A leucine sits on a loop of the target, a bacterial RloB-like protein, just ahead of a pair of aspartates. A 69-residue minibinder lays its strands across this leucine and the neighboring helices.

Target: MMNKKTKPSIQIWCEGKTEEDYFNSLFKYLNYDNVKIDVKNLKNNNSYKNILYGIEKALYIDKLIIVMDLDRAKHDTNELKNLEKLIKHIKKSQDKYLFLTLDDFEDWLRFHFVDNSKNNKTNFYRNLGYSDNKNFKSSTNDLYSQILNKGVCIENAEKYFCNIAVFCNKQCEIDKIR

Starting binder: GEKNSYMIKVEVEEDVDEDELKKEAEKIAKKVIEEKGIKDKDGAVILPFLNDDYFLAIYSKGKLHVIKA

A model of the two together, with the target as the first chain:
Amino acid sequence: MMNKKTKPSIQIWCEGKTEEDYFNSLFKYLNYDNVKIDVKNLKNNNSYKNILYGIEKALYIDKLIIVMDLDRAKHDTNELKNLEKLIKHIKKSQDKYLFLTLDDFEDWLRFHFVDNSKNNKTNFYRNLGYSDNKNFKSSTNDLYSQILNKGVCIENAEKYFCNIAVFCNKQCEIDKIR
Amino acid sequence: GEKNSYMIKVEVEEDVDEDELKKEAEKIAKKVIEEKGIKDKDGAVILPFLNDDYFLAIYSKGKLHVIKA
């Protein structure tokens, strides 16, 4: 072997089946053949402390995308301190991204709609072609392909992609501050 | 869903520096905690957006931590 070409390595770390199915489906659709993409479902090993430890061990990853919620920070001050360390580390990086969901992964999906009127919880699952939340959670295999033509567009969400991003489904109040 | 999670969009004057934006984000978060009657034990996450800059305000165990993301 004279020249061995090593593809850039991209890992996505996520918390559950819905996220795992979404990202596996997304990258199957995008069909990038010049990168190695690994989606890891961290399941119960998804504390901010465990993420920090995993980052220390992941020195050979060219891009790292971490998708997780904020629930631990609300209820555990040690995890809050770990989240602050994690944010500080990732904000200074050029190769790592932390995508935080305010409540759940549906917050991530809501930013994919071109038409913001489809973001509300009442119609969210129906707008994706599911009868309700239970139907959605049971049908996540090949998820991106299922929702692609329902007004979902990854490019709409991409304008929010920076090293630290927070996705939410809450209503907003707009006020002018003097 | 999750309770005690809020997103507040606010338009501020242009040319407000980051330190002033952070102070305003903290003020917004404290107002939300007070208005919603959020108890120390329950915690909260508040996302003040100020002219498309956002802050992560985490209320936990009676303390508020504000981070510019």
């Amino acid at each position: 072997m004279m020249n061995k070409k090593t593809k850039p390595s991209i890992q996505i770390w996520c918390e559950g089946k819905t996220e795992e199915d979404y990202f596996n489906s997304l990258f199957k659709y995008l069909n990038y053949d010049n990168v190695k993409i690994d989606v890891k479902n961290l399941k119960n090993n998804n504390s901010y402390k465990n993420i920090l430890y995993g980052i220390e061990k992941a020195l050979y990853i060219d891009k790292l995308i971490i998708v997780m919620d904020l629930d631990r920070a609300k209820h555990d001050t040690n995890e809050l301190k770990n989240l602050e360390k994690l944010i500080k580390h990732i904000k200074k990086s050029q190769d790592k991204y932390l995508f935080l969901t305010l409540d759940d992964f549906e917050d991530w999906l809501r930013f994919h709609f071109v038409d913001n009127s489809k973001n509300n919880k009442t119609n969210f699952y129906r707008n994706l072609g599911y009868s309700d939340n239970k139907n959605f959670k049971s049908s996540t295999n090949d998820l991106y392909s299922q929702i692609l033509n329902k007004g979902v567009c990854i490019e709409n969400a991409e304008k929010y992609f920076c090293n630290i991003a927070v996705f939410c489904n809450k209503q907003c109040e707009i006020d002018k501050i003097r | 869903g999750e309770k005690n999670s809020y997103m507040i969009k606010v338009e501020v004057e242009e040319d407000v520096d980051e330190d002033e934006l952070k102070k305003e984000a903290e003020k917004i978060a404290k107002k939300v905690i007070e208005e919603k009657g959020i108890k120390d034990k329950d915690g909260a996450v508040i996302l003040p957006f100020l002219n498309d800059d956002y802050f992560l305000a985490i209320y936990s165990k009676g303390k508020l931590h504000v981070i510019k993301a």

That leucine is L102. Here, residues numbered 70 and above are the target's, and lower numbers are the binder's. All structures and outcomes are computed from models of the interface, not measured. Each mutant is compared with the working design, the best so far.

## Mutant 1: S5K+K61Y

Should S5K+K61Y be adopted, the target is predicted to be held more weakly. S5, on the first strand, rests against L102 and hydrogen-bonds to D103, while K61 only grazes the target. Lysine may be too long for serine's place, but the mutant has no reliable pose to check this against.

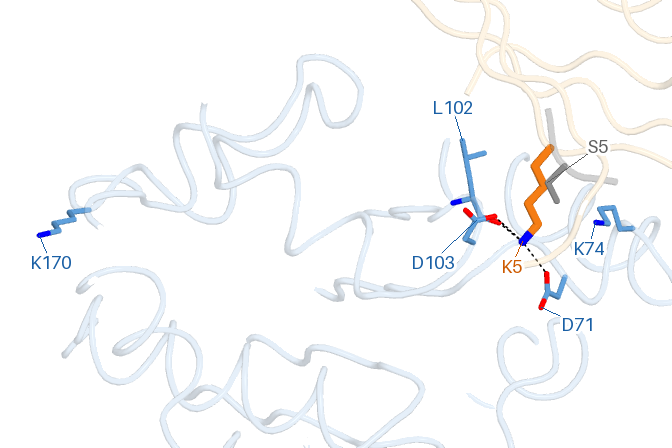
S5K near target K74, L102 and D103, with the old side chain gray, the new one orange and target residues blue. In every panel, a dashed line is a polar contact in that particular model; some don't hold up in repeat predictions, and the text doesn't count them.

## Mutant 2: K3Q+A44L+I67K

K3Q+A44L+I67K disfavors binding in the model. K3 and A44 merely brush K74, whereas I67, on the fourth strand, packs against helical E84 and I87. A charge beside I87 could be costly, though the new contacts are uncertain.

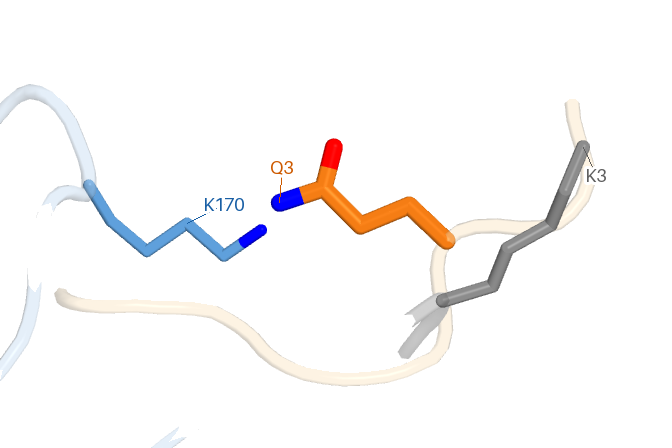
K3Q, overlaid on the earlier pose, with target K170.

## Mutant 3: V45L+I67T

Introducing V45L+I67T decreases predicted affinity. V45, on the second strand, nestles among L70, K74 and L102. Leucine may crowd that spot, and threonine offers I87 less nonpolar surface, but no dependable pose emerges.

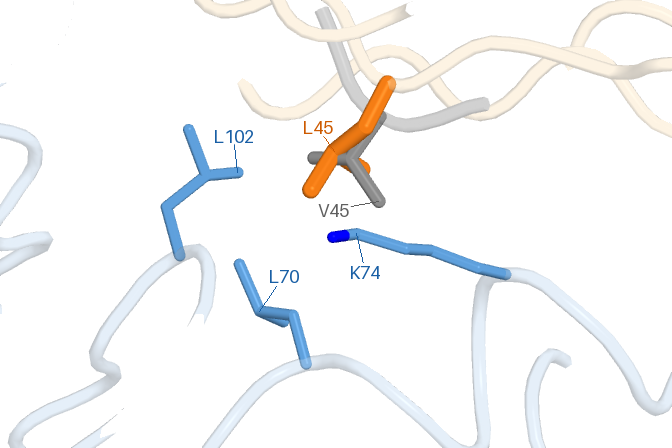
V45L with target L70, K74 and L102.

## Mutant 4: E2Y+L47M

With E2Y+L47M, a weaker hold is expected. Replacing E2 removes a negative charge near D71, which ought to help, but L47's fit against L102 and V166 may suffer. The model cannot place this mutant with confidence.

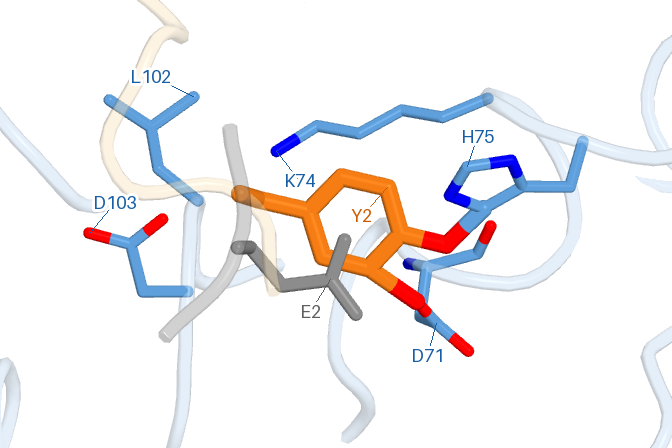
E2Y with target D71, K74 and D103.

## Mutant 5: E2Y+S5E+M7S

E2Y+S5E+M7S works against predicted binding. Glutamate at position 5 would bring a like charge toward D103, and serine gives up the bulk that M7 lays against C168 and C172. Both are inferences, since the pose is unresolved.

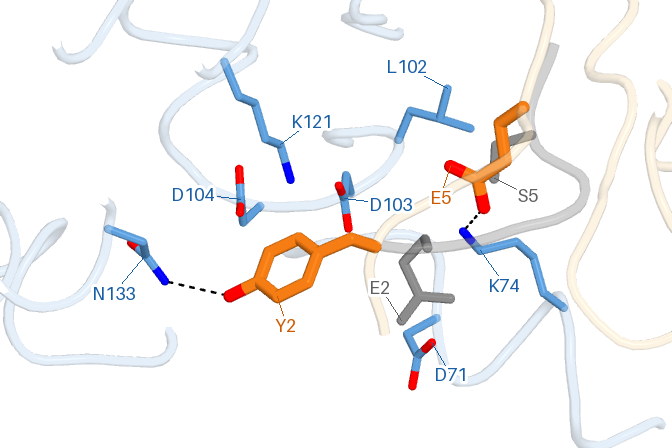
S5E and E2Y with target D71, L102, D103 and D104.

## Mutant 6: S5E+D42Q

S5E+D42Q lowers computed affinity. D42 hardly reaches H75, so suspicion falls again on trading S5's hydrogen bond to D103 for repulsion. No firm pose confirms it.

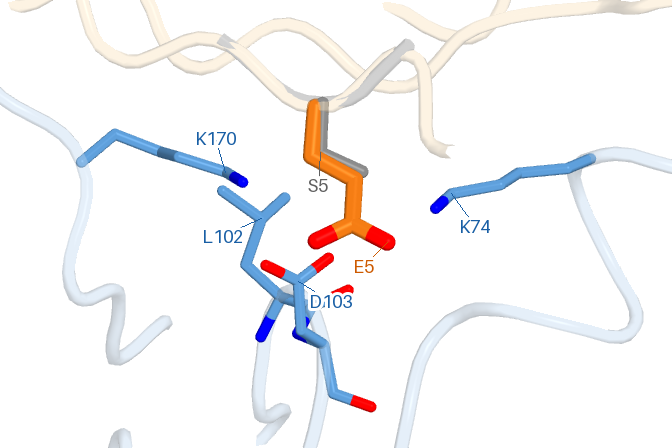
S5E, overlaid on the earlier pose, with target L102 and D103.

## Mutant 7: E11Q+L56E

If E11Q+L56E is adopted, the modelled grip loosens. E11 forms a salt bridge with K176, and L56, on the third strand, packs against L70. The new arrangement is unclear, but burying a carboxylate against leucine is usually expensive.

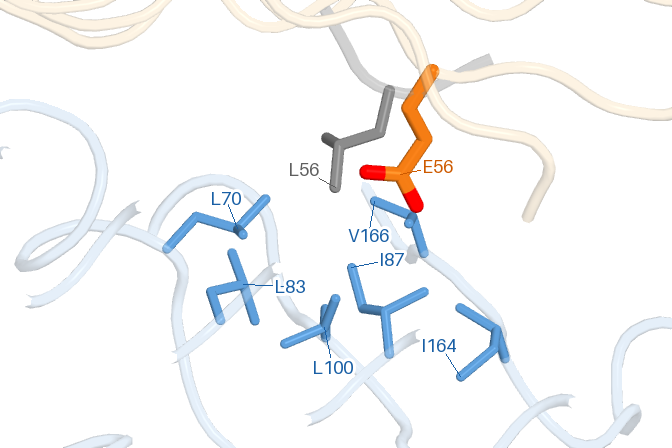
L56E, overlaid on the earlier pose, with target L70, L83 and I87.

## Mutant 8: E2P+K9F

E2P+K9F is computed to disfavor binding. E2 lies near D71, and K9 bonds backbone to backbone with E173 and D175, which phenylalanine could in principle also do. These contacts do not explain the loss, and the mutant's pose is uncertain.

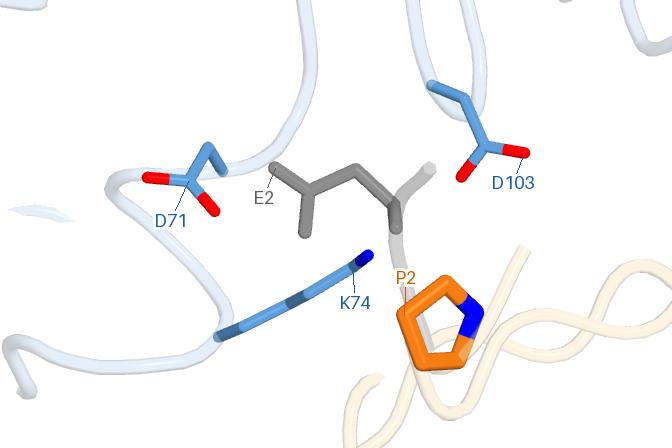
E2P, overlaid on the earlier pose, with target D71, K74 and D103.

## Mutant 9: M7W+V45E+A69D

Introducing M7W+V45E+A69D reduces predicted affinity. Acids replace V45, beside L70 and L102, and A69, beside I164, while a bulky ring replaces M7 near the cysteines. Any of these could disturb nonpolar packing, and no trustworthy pose tells them apart.

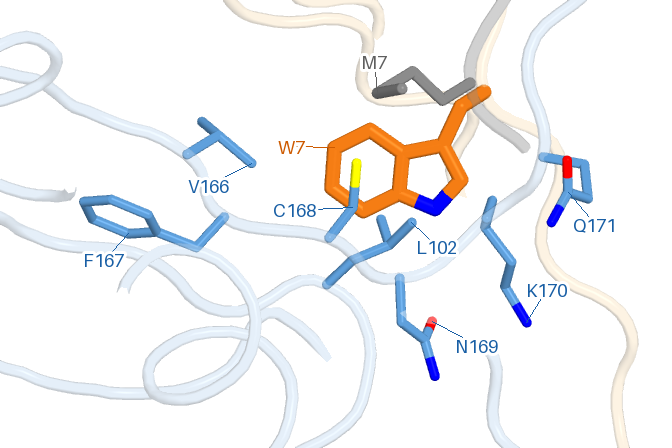
M7W, overlaid on the earlier pose, with target L102, V166 and C168.

## Mutant 10: S5Y+M7H+E24S

With S5Y+M7H+E24S, the target should be held less tightly, according to the model. Helical E24 only skims I177, so the rings replacing S5, near D103, and M7, near C168, are likelier causes. Where they would settle is unknown.

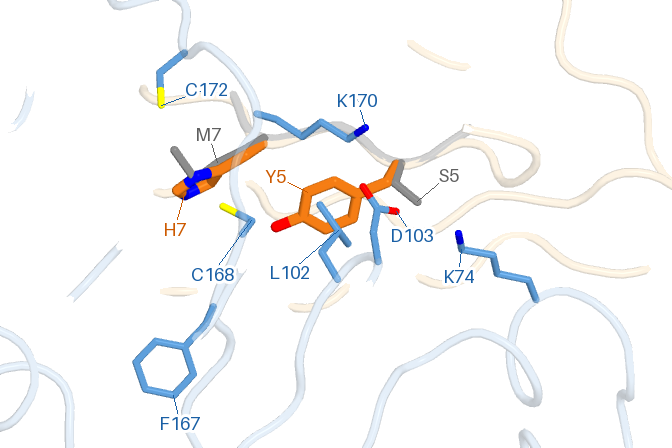
S5Y and M7H, overlaid on the earlier pose, with target L102, D103 and C168.

## Mutant 11: K9R+E11T

K9R+E11T has a roughly neutral influence on predicted binding, and is not kept. Arginine preserves K9's charge, but threonine cannot form E11's salt bridge with K176. That bridge may matter little, although the pose is in doubt.

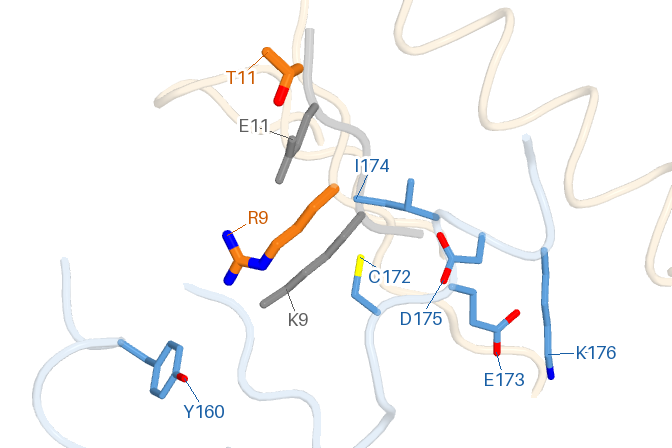
K9R and E11T with target E173, D175 and K176.

## Mutant 12: I8V+S60R

Introducing I8V+S60R leaves predicted affinity about unchanged, so the working design stays. I8 scarcely meets E173, and S60, on the third strand, hovers near A73 through T77. Neither has much contact to lose, and no new contact can be established.

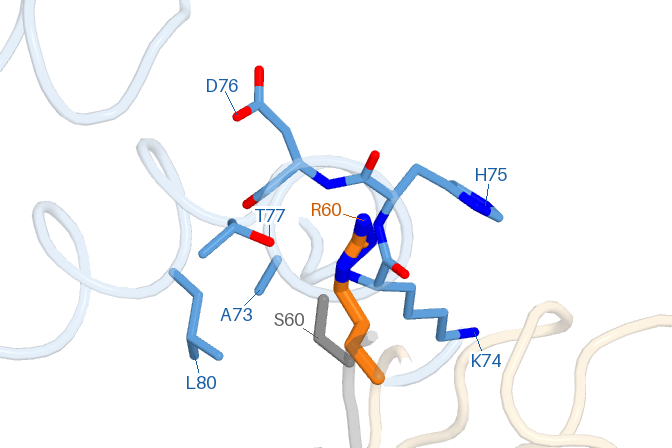
S60R with target A73, K74, D76 and T77.

## Mutant 13: E2R+Y54M+S60G

Should E2R+Y54M+S60G be adopted, a weaker hold is predicted. Arginine might suit D71, and S60 contributes little. However, Y54 hydrogen-bonds to the backbone of I164 and V166, which methionine's side chain cannot replicate. Without a settled pose, this remains a guess.

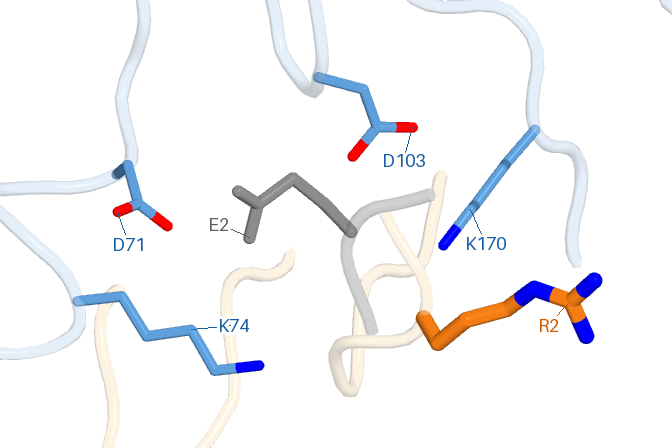
E2R with target D71, K74 and D103.

## Mutant 14: E11K+L47S+L56P

E11K+L47S+L56P disfavors modelled binding. Lysine would face the like-charged K176, serine strips away L47's packing on L102 and V166, and proline may distort the strand that meets L70. The resulting contacts cannot be read reliably.

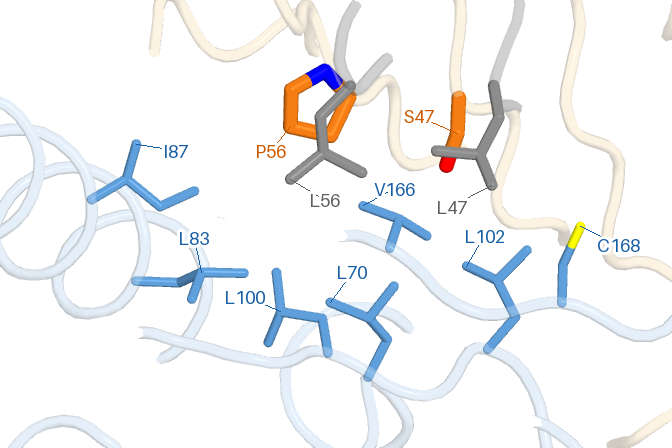
L47S and L56P with target L70, L102 and V166.

## Mutant 15: S5T+K9I+Y54R

Introducing S5T+K9I+Y54R decreases computed affinity. Threonine keeps a hydroxyl for D103 and isoleucine keeps the backbone groups K9 uses, though both add branching. Arginine removes Y54's ring from A165 and V166. The pose is too uncertain to assign a cause.

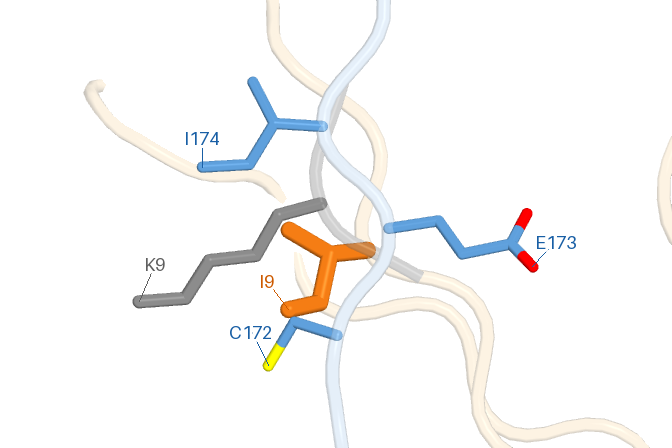
K9I, overlaid on the earlier pose, with target C172, E173 and I174.

## Mutant 16: S60Q+A69L

With S60Q+A69L, the target is predicted to be held more tightly, and this becomes the working design. Where S60 made only glancing contact, Q60 hydrogen-bonds to the backbone of A73, D76 and T77, bonds to T77's side chain, and lies against K74 and H75. Glutamine has the reach serine lacks, and its amide both donates and accepts hydrogen bonds, which arginine's tip cannot do. That plausibly suits the end of a helix, where backbone groups need partners.

At the binder's tail, L69 keeps alanine's contact with I164 and extends to I87. Either edit, or both, could supply the gain.

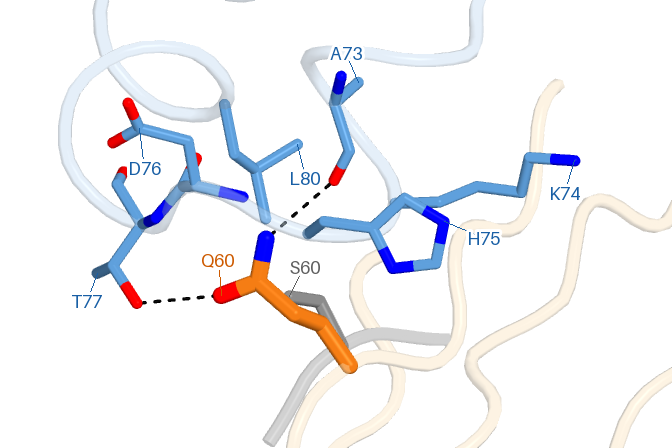
S60Q with target A73, K74, H75, D76 and T77.

## Mutant 17: M7P+D42N+G43A

M7P+D42N+G43A strongly favors predicted binding, and all three edits are carried forward. In the working design, M7 by now only brushes C168, Q171 and I177, whereas P7 packs against L102. Loop residue D42 has no lasting contact, but N42 lies against K74 and hydrogen-bonds to its backbone, something an amide that can donate is well equipped for. A43, like glycine, just grazes K74.

The binder also shifts. S5 gains a hydrogen bond to K74, A44 packs against K74, and I46 meets L102, while V45 leaves L70, K74 and L102. The benefit may come from this reseating as a whole, so no single edit earns the credit.

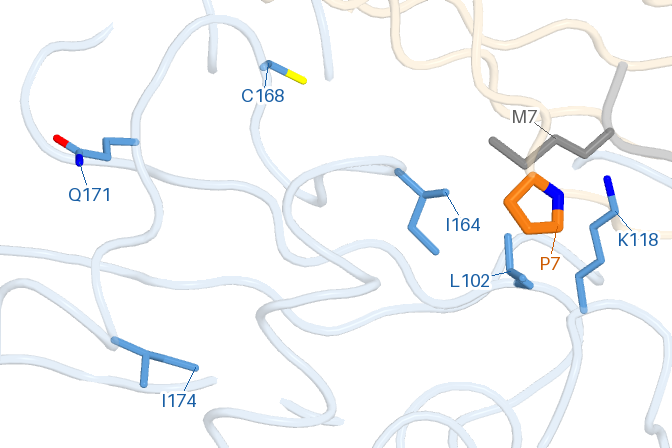
M7P with target L102, C168 and Q171.

## Mutant 18: I28V+I46Y

Introducing I28V+I46Y increases predicted affinity, and both edits are kept. Position 28, in the binder's helix, has no steady target contact before or after. On the second strand, I46 packs against L70, L102 and I164, while Y46 meets L100 and F161 instead. The pose moves again, and K68 no longer sits close to the like-charged K91. An aromatic ring plausibly suits this leucine and phenylalanine surface, though an indirect effect of V28 cannot be excluded.

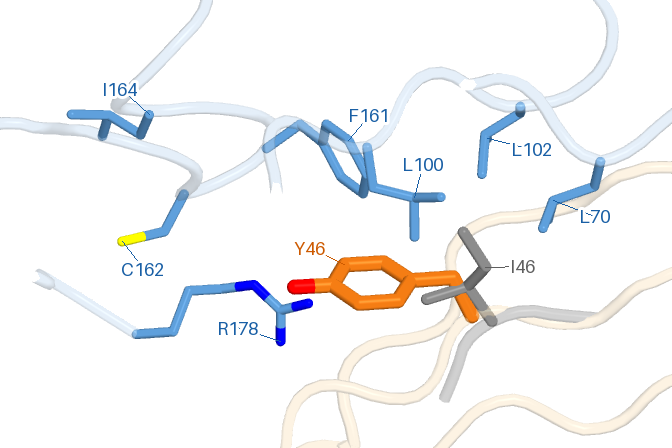
I46Y with target L70, L100, L102 and F161.

## What the target wants

The best design carries M7P+I28V+D42N+G43A+I46Y+S60Q+A69L. Its predicted binding is far better than the start's, and its interface is modelled with confidence.

Final binder: GEKNSYPIKVEVEEDVDEDELKKEAEKVAKKVIEEKGIKDKNAAVYLPFLNDDYFLAIYQKGKLHVIKL

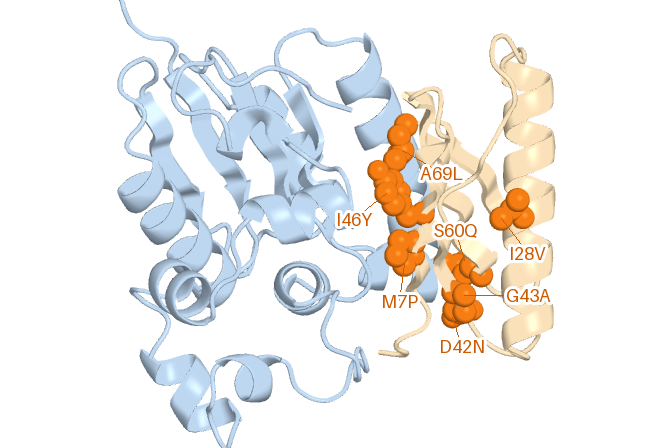
The final complex, with the target pale blue, the binder pale orange and side chains that differ from the start as orange spheres.

The predictions favor a nonpolar center: compact P7 against L102, Y160 and F161, aromatic Y46 against L100 and F161, and aliphatic A44, L56, I58, I67 and L69 along L70, L80, I87 and L98. Around it they favor neutral hydrogen-bonding side chains, with small S5 bridging K74 and D103, and the amides of N42 and Q60 engaging the backbone around K74. K3 adds a salt bridge to D104.

The models discourage replacing S5, putting charged or polar residues at 56 and 67, and placing proline at 56. Because every edit came in company, these preferences are inferences from combinations, and whether any design really binds remains unknown.